The target is a C-5 cytosine-specific DNA methylase family protein from the Bacillus cereus group, possibly a single domain of it.

Target sequence: MYGINSLSKQQIESLREYMIIFENVEGLKNLKNKESLQEILYRFEKFLYQNEFILNFDYISWGKTEKVDRYIKNENVVKEANLITIKKLLTYHLRMNRFYEGYLCDVIYIGHMSCIIRRLMKIAKDTLNNN

Starting nanobody, numbered sequentially rather than by an antibody scheme: QVQLVESGGGLVQAGGSLRLSCAASGFTISVWRMEWYRQAPGKEREGERVATIVGHGTRYADSVKGRFTISRDNAKNTVYLQMNSLKPEDTAVYYCNVRYILSPLEGIEYWGQGTQVTVSA

Backbone model:
């Protein structure tokens, strides 16, 4: 049993809302300015910290050893990742945004963030069904 | 081997249009940050990023927004810059740049050799 049993139905719905937003970010760009996207990302970051999706570990070393590249290039690898790996990916991407302006937006634009969120929701739903 | 080949430059009168192409070989462009830069005459150290495409996202410099469009054809592994309503200020050598997005600290980067765009009054 995974340690994800603390996610509420409301938290899962919040994840779904972020996934939809990130899958449609180009449409939002036409309707909203760049400050609106920054507000969304600020709230998303707070949501991740509040729900313990962000870990304290050596993310730089992990990124090199695990070759985060393979998650970016192959969504099937993400679809099979366990909860701890998903949390490490989220942490890695949030931390890397400190070194490169626009990094997190790029992760969203290539569809990788939505893939991560979809996997997290699957894990959460599977945990609820087994309970 | 990675190779970038720009084409489509030339001489055009103000108000005209040009379409630049950047054909990529040796990699698949889907997860790379692809950009157009320009270097105006006499400003060799002040290259300007004019357009970026990464995944489904695009960005433009304010100086070209509404006039230039960056696009991608995955089947041809090619990025385009459609330049409309050209002004003399757009005169520059235009360079295609690609950068792998995953490793910002250790970024792998390639440049084309450039194509000249000249806009006459």
């Amino acid at each position: 049993m995974y340690g994800i049993n603390s996610l509420s139905k409301q938290q899962i719905e919040s994840l779904r809302e972020y996934m939809i937003i990130f899958e449609n970010v180009e449409g939002l760009k036409n309707l909203k300015n760049k400050e609106s996207l920054q507000e969304i990302l600020y709230r998303f970051e707070k949501f991740l910290y509040q729900n313990e999706f962000i870990l304290n570990f050596d993310y730089i070393s992990w990124g090199k050893t695990e070759k985060v590249d393979r998650y970016i290039k192959n969504e099937n690898v993400v679809k099979e990742a366990n909860l701890i790996t998903i949390k490490k990916l989220l942490t890695y991407h949030l931390r890397m945004n400190r070194f490169y302006e626009g990094y997190l937006c790029d992760v969203i634009y290539i569809g990788h963030m939505s893939c991560i969120i979809r996997r997290l929701m699957k894990i959460a739903k599977d945990t609820l069904n087994n309970n | 081997q990675v190779q970038l080949v720009e084409s489509g430059g030339g001489l055009v009168q103000a108000g005209g249009s040009l379409r630049l192409s950047c054909a990529a070989s040796g990699f698949t462009i889907s997860v790379w940050r692809m950009e157009w830069y320009r270097q105006a005459p006499g400003k060799e150290r002040e290259g300007e990023r004019v357009a970026t495409i990464v995944g489904h996202g695009t960005r433009y410099a304010d100086s070209v927004k509404g006039r230039f469009t960056i696009s991608r054809d995955n089947a041809k592994n090619t990025v385009y810059l459609q330049m409309n309503s050209l002004k003399p200020e757009d005169t520059a050598v235009y360079y295609c740049n690609v950068r792998y997005i995953l490793s910002p600290l250790e970024g792998i980067e390639y440049w084309g050799q450039g194509t000249q765009v000249t806009v006459s009054a």

All structures and outcomes here are computed predictions, and none has been checked by experiment.

Problem. Trial 1 makes two replacements in the nanobody: V to I at position 54 in CDR2, and S to R at position 103 in CDR3. V54 rests against target D106 and Y109, while S103 has no steady contact. How does the pair compare with the starting design?

Solution. The pair is predicted to bind better and becomes the incumbent, the best design so far. I54 additionally reaches target I110, and R103 forms salt bridges with target E66 and D69. Neighbouring contacts shift too: binder R33 gains a hydrogen bond to the backbone of target E101, while binder V31 leaves target I72. Extra hydrophobic contact and charge pairing could both help, but neither replacement is tested alone.

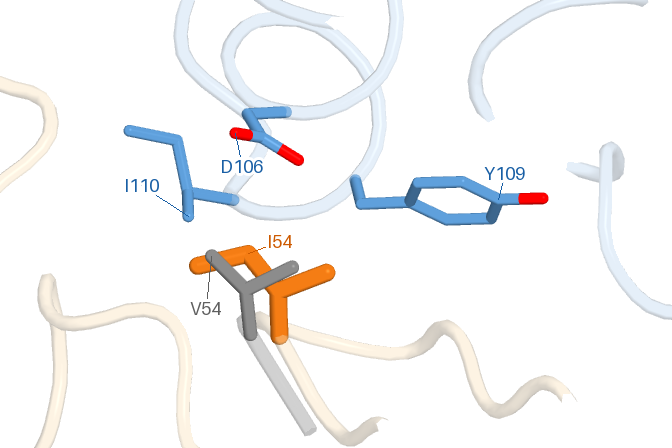
V to I at position 54 beside target D106, Y109 and I110, with the old side chain gray, the new one orange and target residues blue. In every panel, a dashed line is a polar contact in that particular model; the text follows the consensus of the predictions, so the two can differ.

Problem. Trial 2 changes G to L at position 55 in CDR2, where the glycine only grazes target Y109 and I110. What does a hydrophobic side chain do here?

Solution. Computed binding goes down sharply, and the incumbent stays. The variant has no reliable docked position. Leucine may not fit, or the loop may need a backbone shape that glycine adopts most easily.

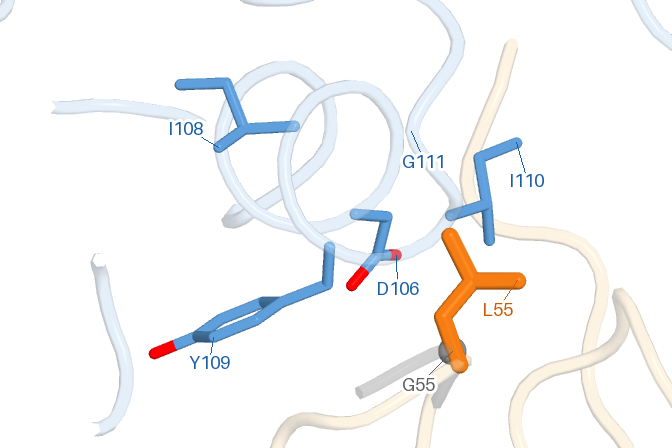
G to L at position 55, overlaid on the earlier pose, with target D106 and I108 through G111.

Problem. Trial 3 changes Y to S at position 100 in CDR3. This binder tyrosine hydrogen-bonds to target D69. How does a much smaller residue fare?

Solution. The variant is predicted to bind better and takes over as the incumbent. S100 loses the hydrogen bond and merely brushes the target's own Y100. The contacts do not explain the gain, though removing the ring might let the loop settle more comfortably.

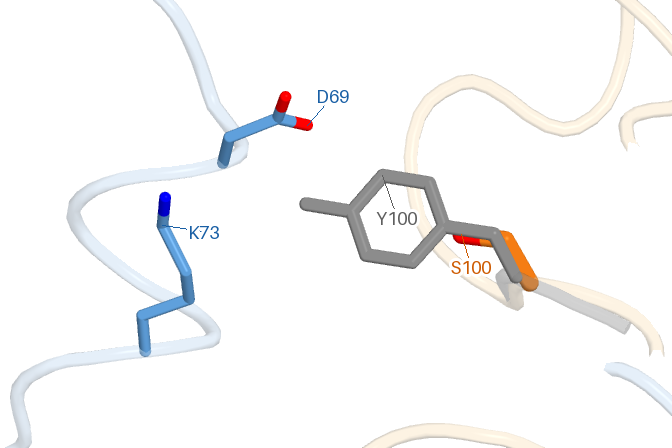
Y to S at binder position 100, with target D69 and K73.

Problem. Trial 4 changes I to F at position 101 in CDR3. The isoleucine lies against target D106 and I110. What follows from putting an aromatic ring there?

Solution. Computed binding goes down, so I101 stays. The phenylalanine keeps both contacts and adds target I72, Y100 and Y103. Touching more residues need not mean fitting better, and this site may suit the shape of isoleucine more than a flat ring.

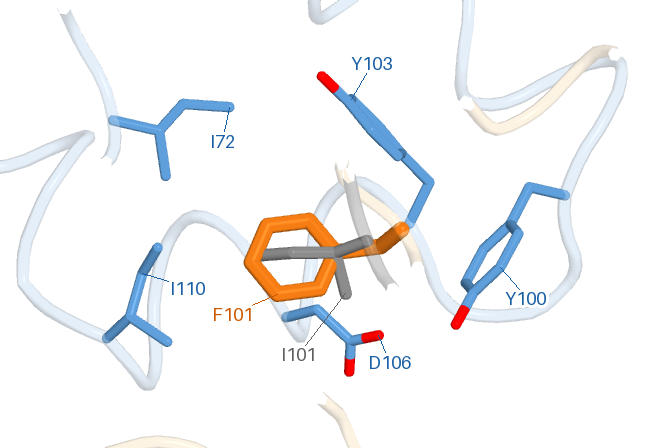
I to F at position 101 among target I72, Y100, Y103, D106 and I110.

Problem. Trial 5 combines R to Y at position 49, in the framework, with I to Y at position 101. R49 forms a salt bridge with target E101, and I101 contacts target D106 and I110. How do two tyrosines compare?

Solution. This design is predicted to bind far worse and is set aside. No dependable pose emerges. Tyrosine cannot keep the salt bridge at 49, and a ring at 101 has already proved unfavorable, so either replacement could contribute.

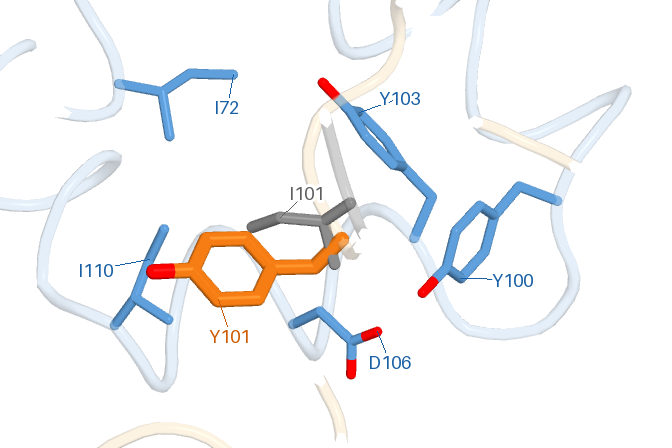
I to Y at position 101, overlaid on the earlier pose, with target I72, Y100, Y103, D106 and I110.

Problem. Trial 6 pairs I to M at position 54 with G to L at position 55. I54 sits against target D106, Y109 and I110, and G55 skims the latter two. What happens when both change?

Solution. Computed binding falls steeply, leaving the incumbent in place. The binder's placement is uncertain. Leucine at 55 has a similar effect alone, so flexible methionine offers no rescue, and its own effect remains unknown.

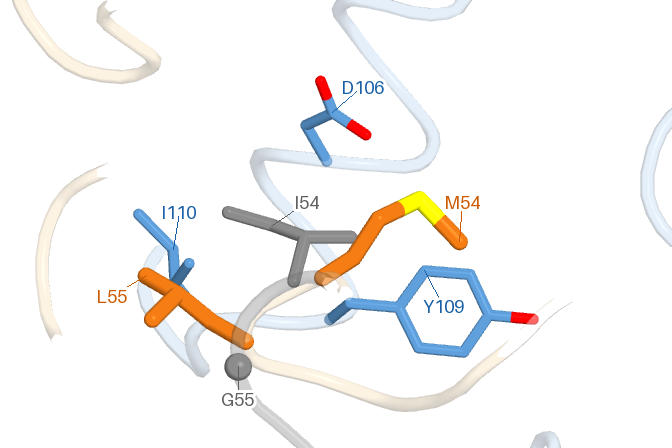
I to M at position 54 and G to L at position 55, overlaid on the earlier pose, with target D106, Y109 and I110.

Problem. Trial 7 makes G to K at position 55 and R to K at position 99 in CDR3. G55 lightly touches target Y109 and I110, and R99 leans on target Y100. What do the lysines bring?

Solution. The variant is predicted to bind much worse, and neither replacement is kept. K55 contacts target I110 and hydrogen-bonds to its backbone, but binder H56 loses its backbone-to-backbone hydrogen bond with target Y109. K99 hardly reaches target Y100. A displaced CDR2 is a plausible cause, although the lost contact at 99 may also matter.

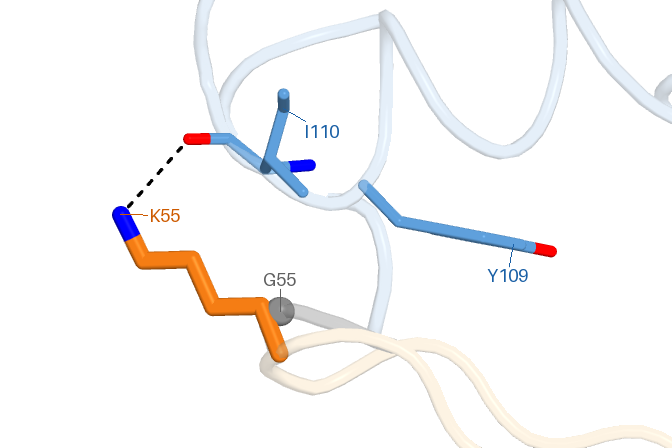
G to K at position 55, with target Y109 and I110.

Problem. Trial 8 combines G to V at position 55, beside target Y109 and I110, with L to T at position 102 in CDR3. L102 nestles against target D69 and I72. How do these two branched residues fare?

Solution. Computed binding goes far down, and the incumbent holds. No trustworthy arrangement of the complex is found. Valine may disturb CDR2, while the shorter, more polar threonine may cover target I72 poorly. Their effects cannot be separated here.

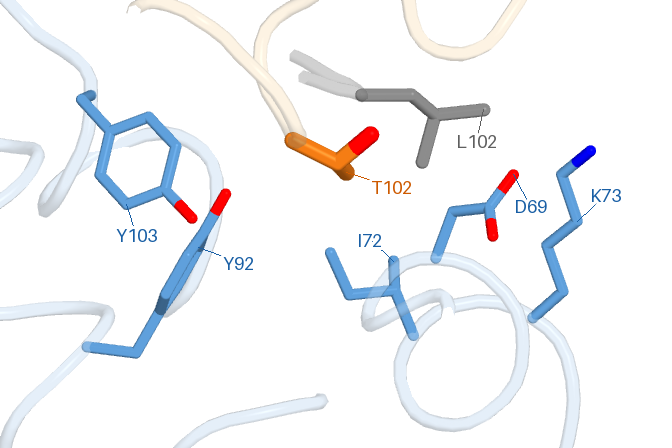
L to T at position 102, with target D69, I72, K73, Y92 and Y103.

Problem. Trial 9 changes P to Y at position 104 in CDR3. The proline sits against target M96, Y100 and Y103. What does tyrosine do among these sulfur-containing and aromatic neighbours?

Solution. It is predicted to bind far worse, so proline remains. The variant cannot be placed with confidence. Proline both restrains the backbone and offers a compact nonpolar surface to aromatic rings, and tyrosine probably gives up that combination.

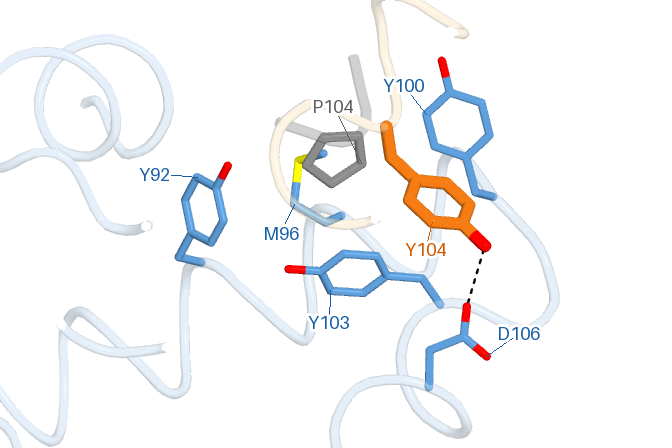
P to Y at position 104, with target Y92, M96, Y100, Y103 and D106.

Problem. Trial 10 changes L to G at position 102, removing the side chain that meets target D69 and I72. How does the design respond?

Solution. A large drop in computed binding leaves the incumbent unchanged. The pose becomes uncertain. Glycine presumably forfeits the hydrophobic contact with target I72 and loosens the loop, which suggests that leucine's bulk matters.

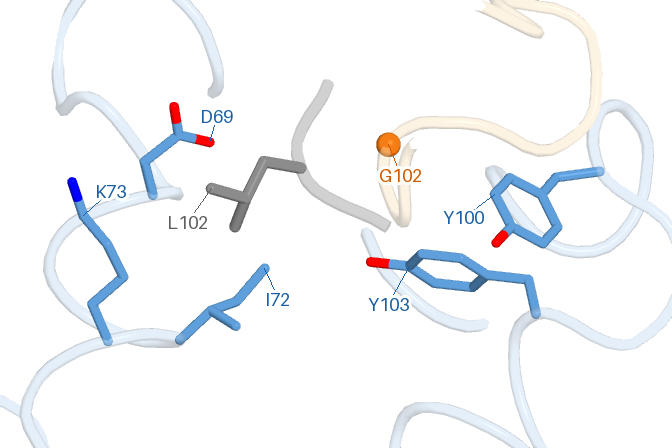
L to G at position 102, overlaid on the earlier pose, with target D69, I72, K73, Y100 and Y103.

Problem. Trial 11 changes P to L at position 104, again facing target M96, Y100 and Y103. How does an aliphatic side chain compare with proline?

Solution. Leucine is also predicted to bind far worse and is not adopted. No convincing pose results. Together with the tyrosine result, this suggests that hydrophobicity is not enough, and that proline's small size or rigidity is needed.

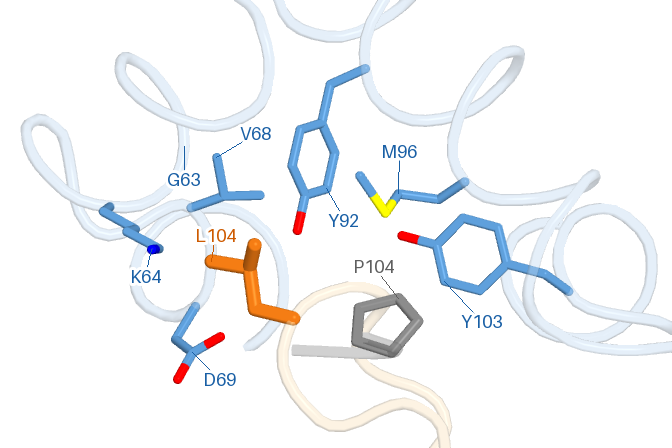
P to L at position 104, overlaid on the earlier pose, with target G63, K64, V68, D69, Y92, M96 and Y103.

Problem. Trial 12 changes R to G at position 103. In the incumbent, this arginine forms a salt bridge with target D69. What is the effect of removing its side chain?

Solution. Computed binding goes down heavily, and R103 is retained. The variant lacks a well-defined pose. Losing the charge pair is a likely factor, but the starting design docks with serine here, so glycine's flexibility may add to the cost.

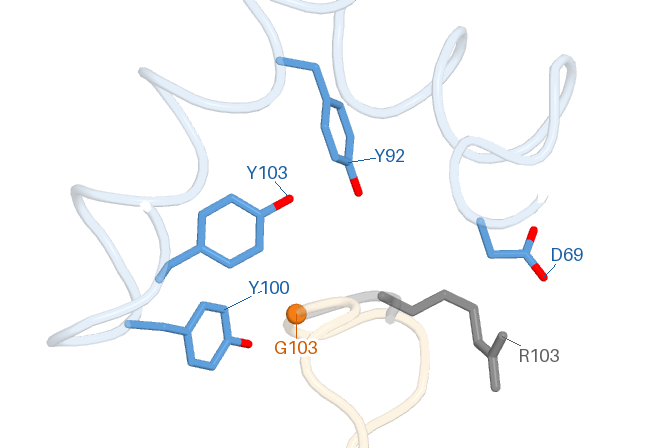
R to G at position 103, with target D69, Y92, Y100 and Y103.

Problem. Trial 13 joins G to R at position 55 with I to T at position 101. G55 only just meets target Y109 and I110, and I101 rests on target D106 and I110. How do more polar residues do here?

Solution. The pair is predicted to bind much worse and is dropped. Its docking is unresolved. Arginine may disrupt CDR2, and threonine offers target I110 less nonpolar surface, but neither can be singled out.

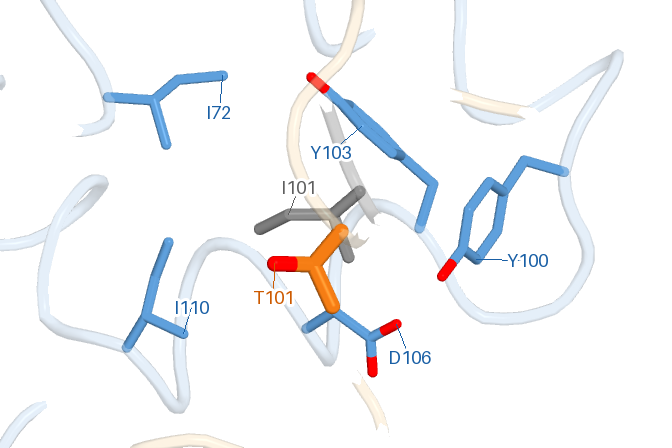
I to T at position 101, overlaid on the earlier pose, with target I72, Y100, Y103, D106 and I110.

Problem. Trial 14 changes V to F at position 31 in CDR1. The valine touches target I72 in the starting design but has no steady contact in the incumbent. What does a larger side chain do?

Solution. Computed binding goes up, making this the new incumbent. F31 lies against target I72 and K73. The ring probably spans a gap that valine cannot, meeting the isoleucine and the hydrocarbon portion of the lysine.

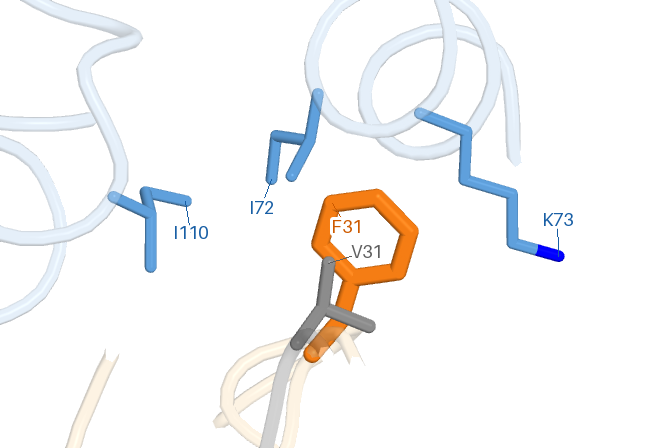
V to F at position 31, with target I72, K73 and I110.

Problem. Trial 15 changes G to I at position 55, where glycine makes faint contact with target Y109 and I110. How does isoleucine fare?

Solution. The variant is predicted to bind far worse, so glycine stays. I55 does contact target I110, but binder H56 loses its backbone hydrogen bond with target Y109, and binder T58 loses its backbone hydrogen bond to target K29. As with lysine, a side chain here seems to shift CDR2 away from its polar anchors.

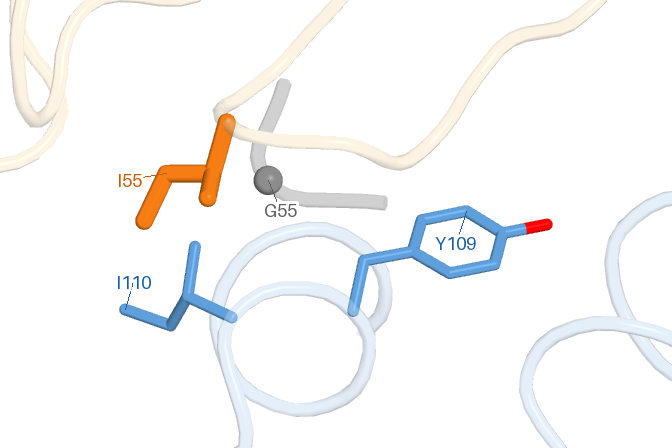
G to I at position 55, with target Y109 and I110.

The best design carries V to F at position 31, V to I at position 54, Y to S at position 100 and S to R at position 103. It is predicted to bind far better than the start, with moderate confidence in the modelled interface.

Final sequence: QVQLVESGGGLVQAGGSLRLSCAASGFTISFWRMEWYRQAPGKEREGERVATIIGHGTRYADSVKGRFTISRDNAKNTVYLQMNSLKPEDTAVYYCNVRSILRPLEGIEYWGQGTQVTVSA

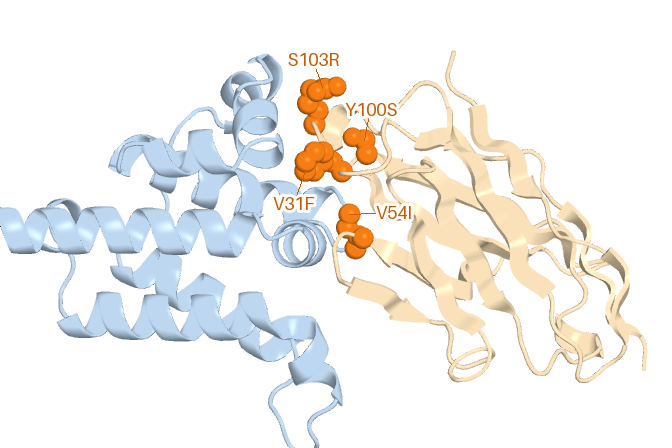
The whole final complex, with the target pale blue, the binder pale orange and side chains that differ from the start as orange spheres.

For this target, the predictions favor closely fitting nonpolar side chains on a largely helical surface. Binder F31 and L102 cover target I72, I54 and I101 meet target D106 and I110, and compact P104 sits against target M96, Y100 and Y103. Binder L105, never varied, contacts target I60, M96 and F99. Positive charges complement the target's acidic residues, with binder R103 pairing with D69 and the unvaried R33 with D106. In CDR2, the predictions favor glycine at 55, apparently because it preserves the backbone hydrogen bonds from binder H56 to target Y109 and from T58 to target E26 and K29. They also prefer serine to tyrosine at binder position 100. They argue against any of the tested side chains at 55, aromatic rings at 101, glycine at 102 or 103, and larger residues in place of P104.